Target, the DUF1016 N-terminal domain-containing protein from Bacillota: MENQLTPNNSMILEIRELLENARKNVAQQVNTQLLTTYWNIGRIIVEYEQQNQIRADYGKQTLKELSKELTREFGKGFSRSNLQNMRAFYLAYEKCQTVSGNRL

Starting design, a 78-residue minibinder: SKKKKKDDDDEDDDEELEELFEFWRKSFEEYVRRRKEGGLLTDEAYRLALKIFSNFFEDFRDKIKELRRRLRELEEDE

Co-folded model of the target and the binder:
């Protein structure tokens, strides 16, 4: 059995893998939450649009106002363009879910 | 008033932070790529996810860097 107290023995490799796996797992959890959040923001935008059918211009003006409020509180990741991308992402994912039965 | 080695210490911390951000960016790109390859995302959904993340990632990275700058300023005021 190799000396477990030296720098290149199995102890160091095992600890390195543990730390790398922990970092990877945290990133995966964050990524899953981000994708789910993007989808749900898009869903909320679309559902509110559907509830307000008589306001045909709702999407553009409302996204501008929504972007202002969310940017003030949460930052530039909520630009009008990015909210449009989230809206489109929801619609594209819903189409994919219909075909393949996806889960996030 | 300024510490002689302050900029060198800040530069080393910034490099470590950039490595962490790059690890996260690649992790997200790999995550959505695997979902697309597995049939869980269309090409369109995949591209949109990358665009949305890129905007959030850059803003989050900028915010963390700004917070670190403000904290360093508070240390200098002491």
């Amino acid at each position: 059995m190799e000396n477990q107290l030296t720098p290149n023995n199995s102890m160091i490799l095992e600890i390195r893998e543990l730390l790398e796996n922990a970092r990877k797992n945290v990133a995966q959890q964050v990524n899953t939450q981000l994708l789910t959040t993007y989808w749900n923001i898009g869903r909320i935008i679309v559902e509110y649009e559907q509830q307000n059918q008589i306001r045909a211009d709702y999407g553009k003006q409302t996204l501008k106002e929504l972007s202002k409020e969310l940017t003030r509180e949460f930052g530039k990741g909520f630009s009008r363009s990015n909210l449009q991308n989230m809206r489109a992402f929801y619609l594209a994912y819903e189409k994919c879910q219909t075909v393949s039965g996806n889960r996030l | 008033s300024k510490k002689k080695k302050k900029d060198d210490d800040d530069e080393d911390d910034d490099e470590e932070l950039e490595e962490l951000f790059e690890f996260w960016r690649k992790s997200f790109e790999e995550y959505v790529r695997r979902r697309k390859e597995g049939g869980l995302l269309t090409d369109e959904a995949y591209r949109l996810a990358l665009k949305i993340f890129s905007n959030f990632f850059e803003d989050f990275r900028d915010k963390i860097k700004e917070l670190r700058r403000r904290l360093r300023e508070l240390e200098e005021d002491e």

The site was a largely helical surface of the target. Helix 1 of the binder lay along the stretch from target Arg23 to Tyr38. Helix 2 covered target Tyr38, Asn82, Asn85, Met86 and Phe89 and reached the loop around target Lys76, while the binder's connecting loop sat near target Tyr93 and Cys96. All structures and effects described here were computed, not measured.

The D59E mutation, in helix 2, lowered predicted affinity relative to the starting design. Binder Asp59 had rested against target Lys76 and formed a hydrogen bond to its backbone. Glu59 stayed in contact but lost the bond. Since the charge was the same, the extra methylene probably placed the carboxylate poorly. The starting design was kept.

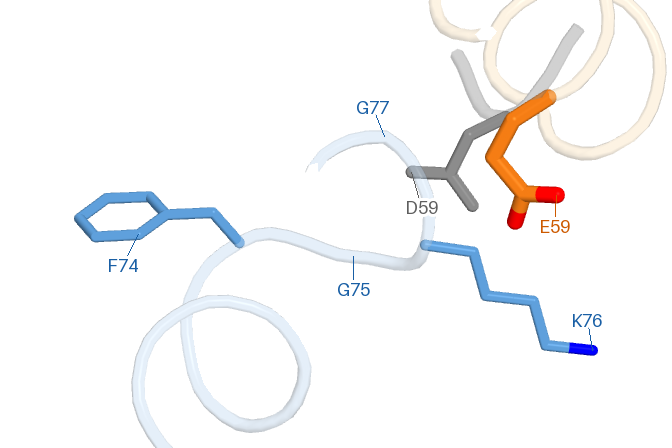
D59E beside target Phe74, Gly75, Lys76 and Gly77, with the old side chain in gray, the new one in orange and target residues in blue. Only one of the repeated predictions is pictured each time, with dashes for its possible hydrogen bonds; the text follows the consensus of the predictions, so the two can differ.

T42N, in the connecting loop, was favored by the calculation. Binder Thr42 had packed against target Cys96, whereas Asn42 only grazed target Ala92. Farther away, binder Phe56 gained contact with target Leu34 and left Gly77 and Phe78. These contacts did not explain the gain, although asparagine often suits loop conformations that a β-branched threonine does not. This mutant became the best design so far.

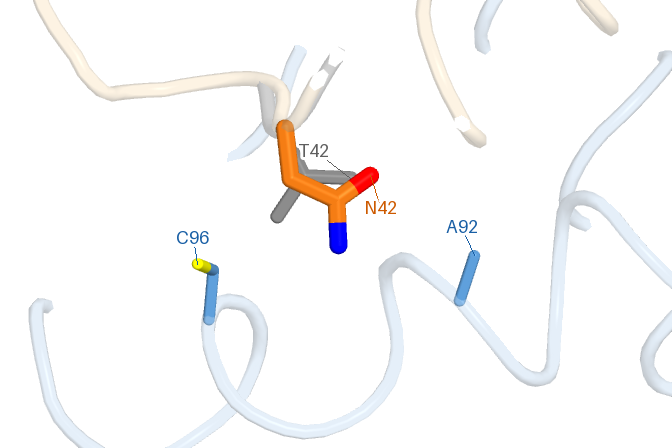
T42N with target Ala92 and Cys96.

Adding F56V improved predicted binding again. Where the ring of binder Phe56 had touched target Leu34, Val56 packed against Tyr38 and Gly77, and binder Ile52 ceased to pack on target Asn82. A compact hydrophobic side chain may have let this part of helix 2 settle more easily against the glycine-containing target loop. F56V was carried forward together with T42N.

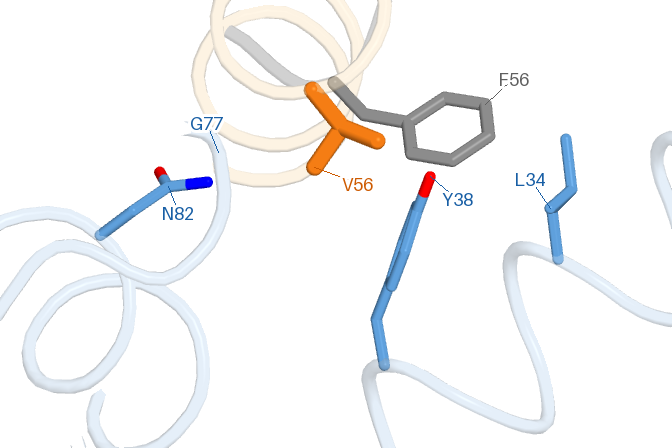
F56V with target Leu34, Tyr38, Gly77 and Asn82.

The loop mutation L40N left predicted binding essentially unchanged. Binder Leu40 had only brushed target Tyr93, and Asn40 made similarly slight contact with Tyr93 and Cys96. A hydrogen bond from binder Tyr31 to target Thr32 also disappeared. Position 40 appeared too peripheral for its polarity to matter much, and leucine was retained.

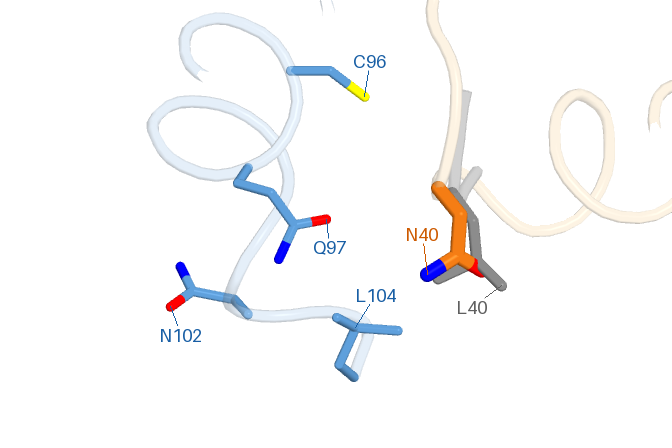
L40N with target Cys96, Gln97, Asn102 and Leu104.

The F28H mutant, altered in helix 1, was predicted to bind more weakly than the best design so far. Like Phe28, binder His28 packed against target Asn31, and it added a hydrogen bond to that residue. Binder Ala49 also gained contact with target Phe89. The new contacts gave no reason for the loss, but a polar imidazole may be costly to bury near target Leu34 and Leu35. Phe28 was kept.

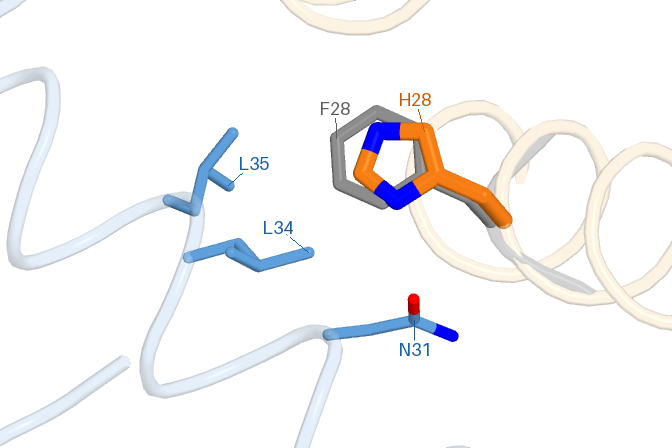
F28H with target Asn31, Leu34 and Leu35.

A49R, in helix 2, was strongly disfavored by the calculation and was discarded. Binder Ala49 had made light contact with target Leu35 and Phe89. The mutant could not be placed reliably on the target, so no contacts could be assigned to Arg49. A long, charged side chain probably found neither room nor a polar partner between these hydrophobic residues.

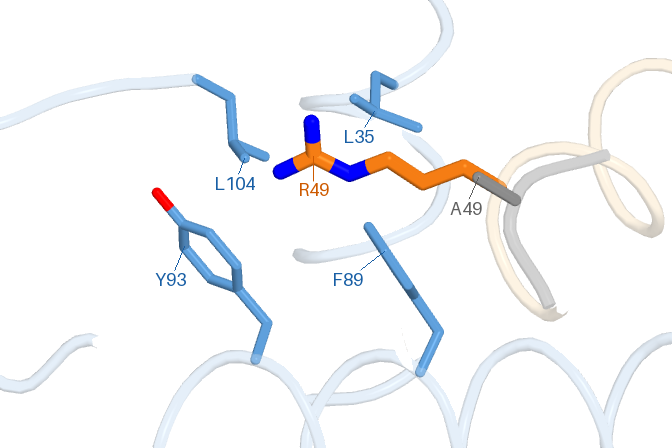
A49R laid onto the pose of the earlier design, with target Leu35, Phe89, Tyr93 and Leu104.

Predicted affinity was lower with F53M, also in helix 2. Binder Met53 kept the contact that Phe53 had made with target Leu34 and also reached Tyr38, while binder Phe28 gained target Leu35. However, the backbone hydrogen bond between binder Ser27 and target Asn31 was lost, as was the packing of binder Val56 on target Gly77. The rigid ring may have supported the surrounding interface better than a flexible chain could, and it was retained.

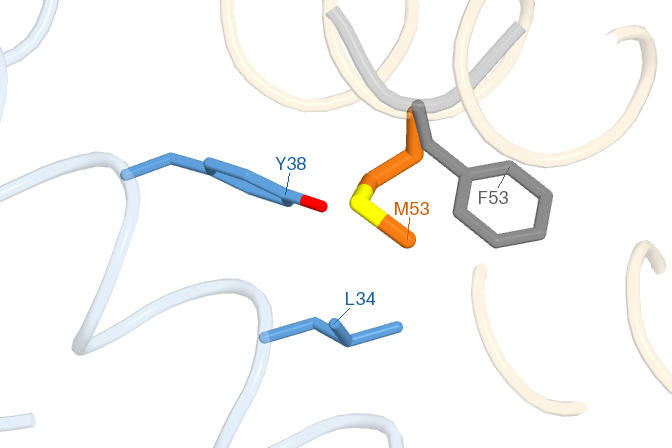
F53M with target Leu34 and Tyr38.

G39Q had no appreciable effect on predicted binding. Binder Gly39, in the connecting loop, had no persistent contact with the target, and Gln39 merely skimmed target Cys96. The loop evidently accommodated a side chain here without gaining from it, and the mutation was not adopted.

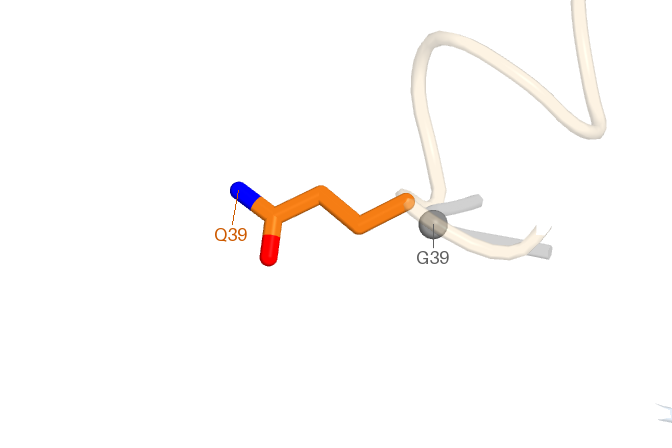
G39Q, with no target residue near enough to be drawn.

I52V was predicted to destabilize the complex. Binder Ile52, in helix 2, had packed against target Tyr38, Asn85, Met86 and Phe89, with a backbone hydrogen bond to Asn82. Val52 preserved all of this except the contact with Phe89. Binder Leu41 also lost that ring, although binder Ala49 gained it. The removal of a single methyl group probably left this largely hydrophobic pocket underfilled, and isoleucine was kept.

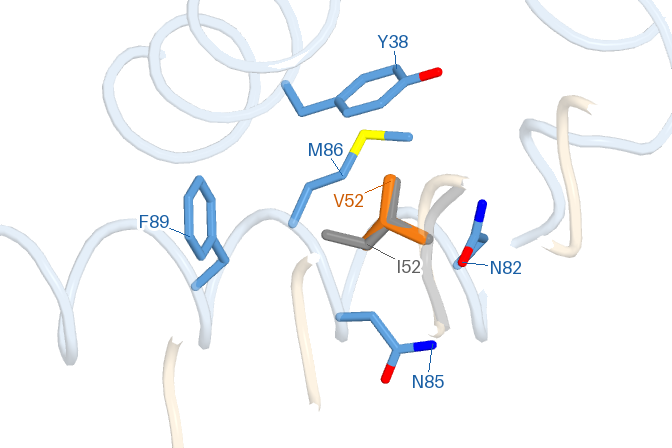
I52V with target Tyr38, Asn82, Asn85, Met86 and Phe89.

With A45W, predicted binding was sharply reduced. Binder Ala45, early in helix 2, had lain directly against target Phe89, and the tryptophan mutant yielded no dependable model of the complex. An indole was probably too large for a position where the helix approached the target so closely. The mutation was rejected.

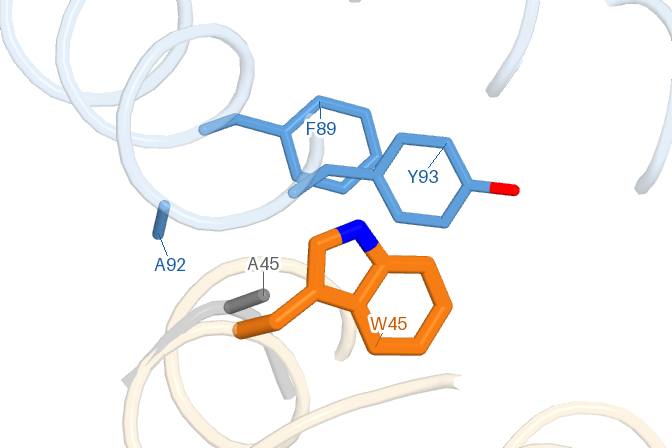
A45W with target Phe89, Ala92 and Tyr93.

The W24M mutant was predicted to bind about as tightly as the best design so far. Binder Trp24, in helix 1, had packed against target Val30 and Leu34, whereas Met24 made no lasting contact with the target. The indole therefore seemed to contribute little net benefit despite its hydrophobic contacts. With nothing gained, the mutation was not carried forward.

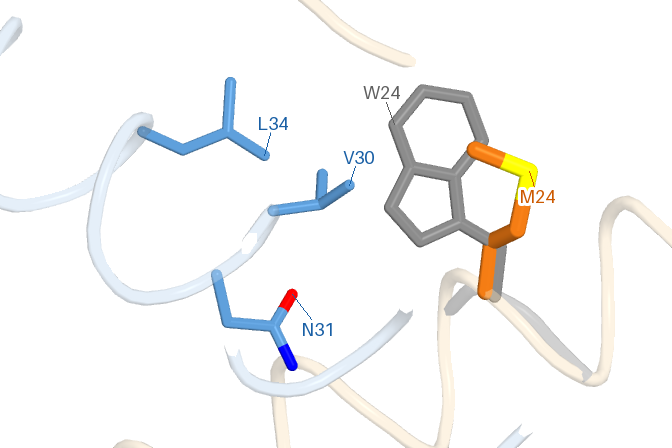
W24M with target Val30, Asn31 and Leu34.

F53V lowered predicted affinity by a large margin. Binder Val53 touched target Tyr38 but no longer reached Leu34, which was contacted instead by binder Phe57. Methionine, which still reached Leu34, had been less damaging. The series suggested that position 53 needed a large hydrophobic side chain, with the aromatic ring fitting best, and Phe53 again remained.

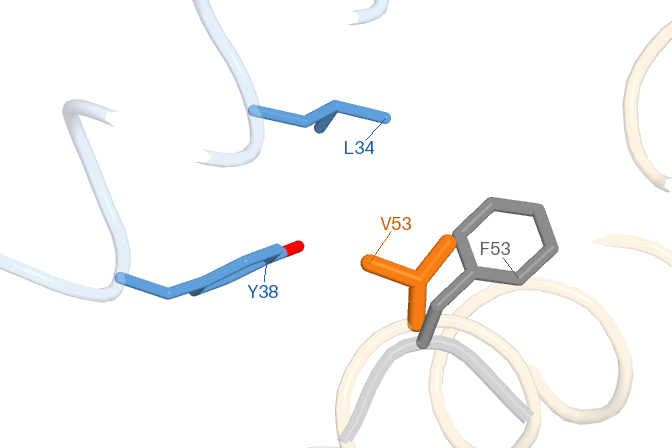
F53V with target Leu34 and Tyr38.

The calculation was indifferent to Y31Q, in helix 1. Binder Tyr31 had packed against target Asn31, Thr32 and Leu35 and formed a hydrogen bond to Thr32. Gln31 instead lay against target Gln28 and formed hydrogen bonds to its backbone and to Asn31 and Thr32. Binder Phe28 and Arg35 took up contact with target Leu35, and binder Ala49 with target Phe89, while binder Ser27 lost its backbone bond to target Asn31. The new interactions apparently just offset those lost, and tyrosine was kept.

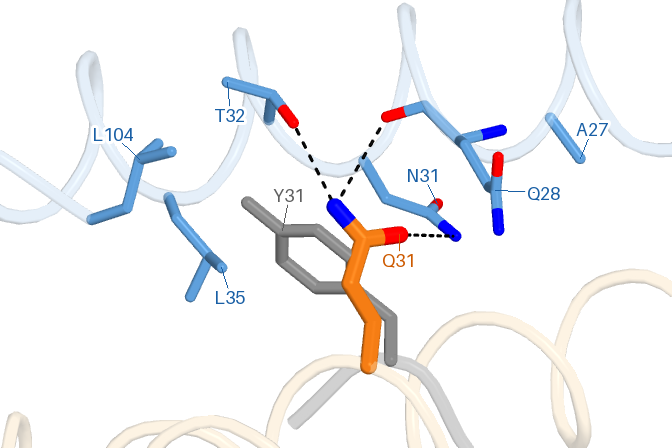
Y31Q with target Ala27, Gln28, Asn31, Thr32, Leu35 and Leu104.

A49W was predicted to destabilize the complex severely and was dropped. The light contacts of binder Ala49 with target Leu35 and Phe89 gave way to a model too uncertain to interpret. Because a hydrophobic tryptophan and a charged arginine were both so poorly tolerated, size was the likely common cause. The slight contact made by alanine had not meant that there was space to fill.

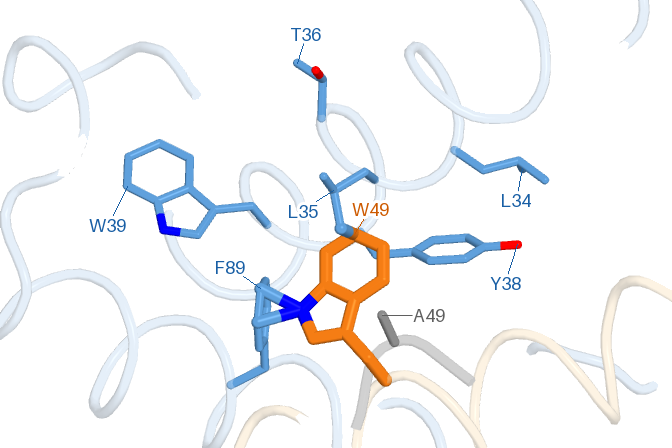
A49W with target Leu34, Leu35, Thr36, Tyr38, Trp39 and Phe89.

The W24Y mutant was predicted to bind more tightly than the best design so far. Binder Tyr24 packed against target Ala27 in place of the Val30 and Leu34 contacts of tryptophan, and binder Phe28 gained contact with Leu34. Binder Tyr31 lost both its packing and its hydrogen bond with target Thr32. Since methionine had been neutral, removing the indole was unlikely to be the whole explanation. The smaller ring may have provided a contact of its own while letting Phe28 reach Leu34. W24Y joined T42N and F56V in the best design so far.

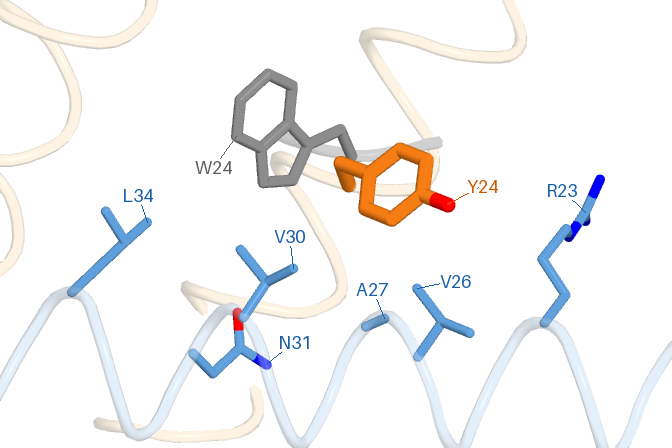
W24Y with target Arg23, Val26, Ala27, Val30, Asn31 and Leu34.

Predicted binding was unchanged by E66D. Neither glutamate nor aspartate at this position in binder helix 2 made sustained contact with the target, as was consistent with a residue outside the interface. Glu66 was left in place.

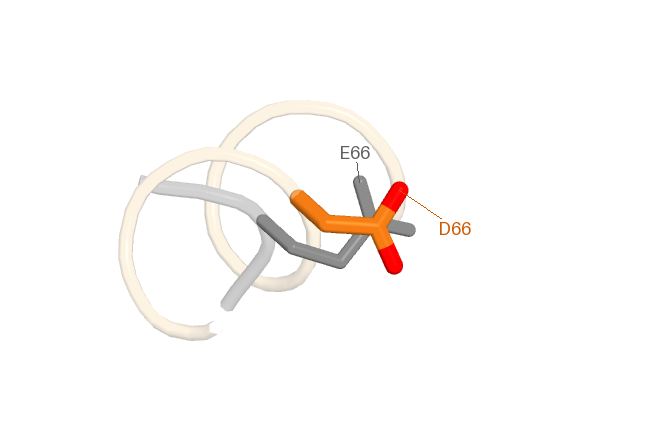
E66D, with no target residue within drawing range.

S27P, in helix 1, greatly reduced predicted binding. Binder Ser27 had formed hydrogen bonds to target Asn31 through both its side chain and its backbone. Pro27 kept the backbone bond and packed against target Ala27, but it had no hydroxyl to offer, and binder Phe23 lost contact with target Lys24. Proline also lacks the amide hydrogen needed within a helix, so distortion of helix 1 may have compounded the missing bond. Serine was retained.

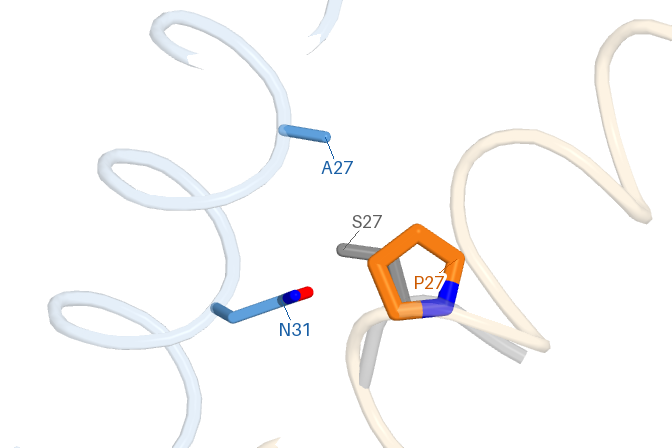
S27P with target Ala27 and Asn31.

N55E, in helix 2, was neither favored nor disfavored by the calculation. Binder Asn55 had packed against target Asn82 and formed a hydrogen bond to it. Glu55 maintained the packing but bonded to target Ser79 instead, and binder Phe23 lost contact with target Lys24. One polar partner seemed to substitute for the other, and the mutation was not adopted.

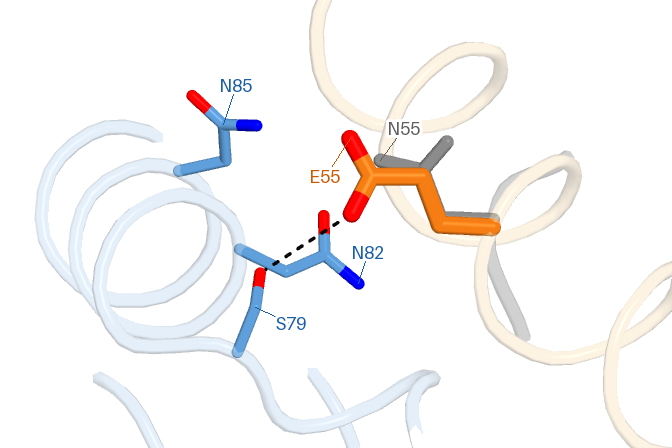
N55E with target Ser79, Asn82 and Asn85.

The calculation disfavored D59K. Binder Asp59 had packed against target Gly75 and Lys76, with a hydrogen bond to the Lys76 backbone. Lys59 lay against Lys76 and Gly77 without that bond. Elsewhere, binder Tyr31 regained its bond to target Thr32, and binder Phe23 lost target Lys24. Repulsion between the lysines may have contributed, but glutamate had also been disfavored, so the missing backbone bond was the simpler explanation for both mutants. Asp59 was kept.

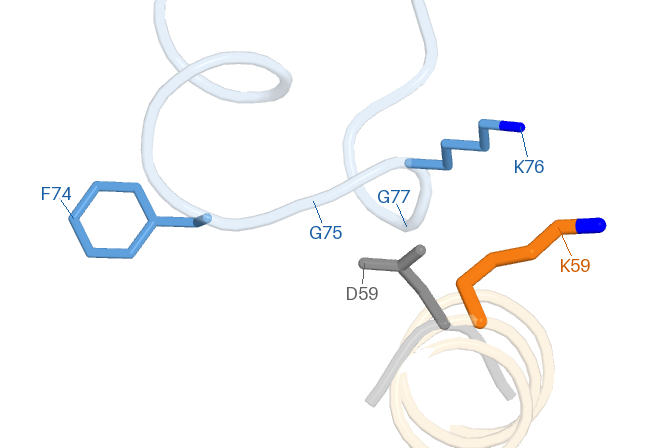
D59K with target Phe74, Gly75, Lys76 and Gly77.

The best design overall carried W24Y, T42N and F56V. Its interface was modelled with confidence, and its predicted affinity was much higher than that of the starting design.

Final design: SKKKKKDDDDEDDDEELEELFEFYRKSFEEYVRRRKEGGLLNDEAYRLALKIFSNVFEDFRDKIKELRRRLRELEEDE

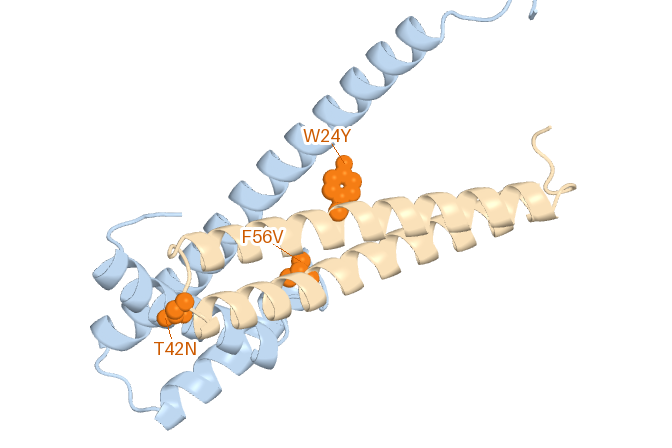
The whole final complex, with the target in pale blue, the binder in pale orange and side chains that differ from the start as orange spheres.

Overall, the predictions favored a closely fitted hydrophobic face on binder helix 2. Ile52 filled the pocket formed by target Tyr38, Asn85, Met86 and Phe89, and Phe53 covered target Leu34. Alanine at binder positions 45 and 49 appeared to allow close approach to target Phe89, which was also contacted by the untested binder Leu41 and Leu48. Valine was preferred to phenylalanine at binder position 56, beside target Gly77, and asparagine to threonine at loop position 42. On helix 1, the predictions favored tyrosine at position 24, against target Ala27, and phenylalanine at position 28, against target Asn31 and Leu34.

The polar residues favored at the interface were short ones: binder Ser27, bonded to target Asn31, and binder Asp59, bonded to the backbone of target Lys76. Binder positions 31, 39, 40, 55 and 66 each tolerated the one substitution tried. The changes to avoid, according to the predictions, were bulky side chains at binder positions 45 and 49, smaller or more flexible ones at 52 and 53, histidine at 28, proline at 27 and longer charged side chains at 59.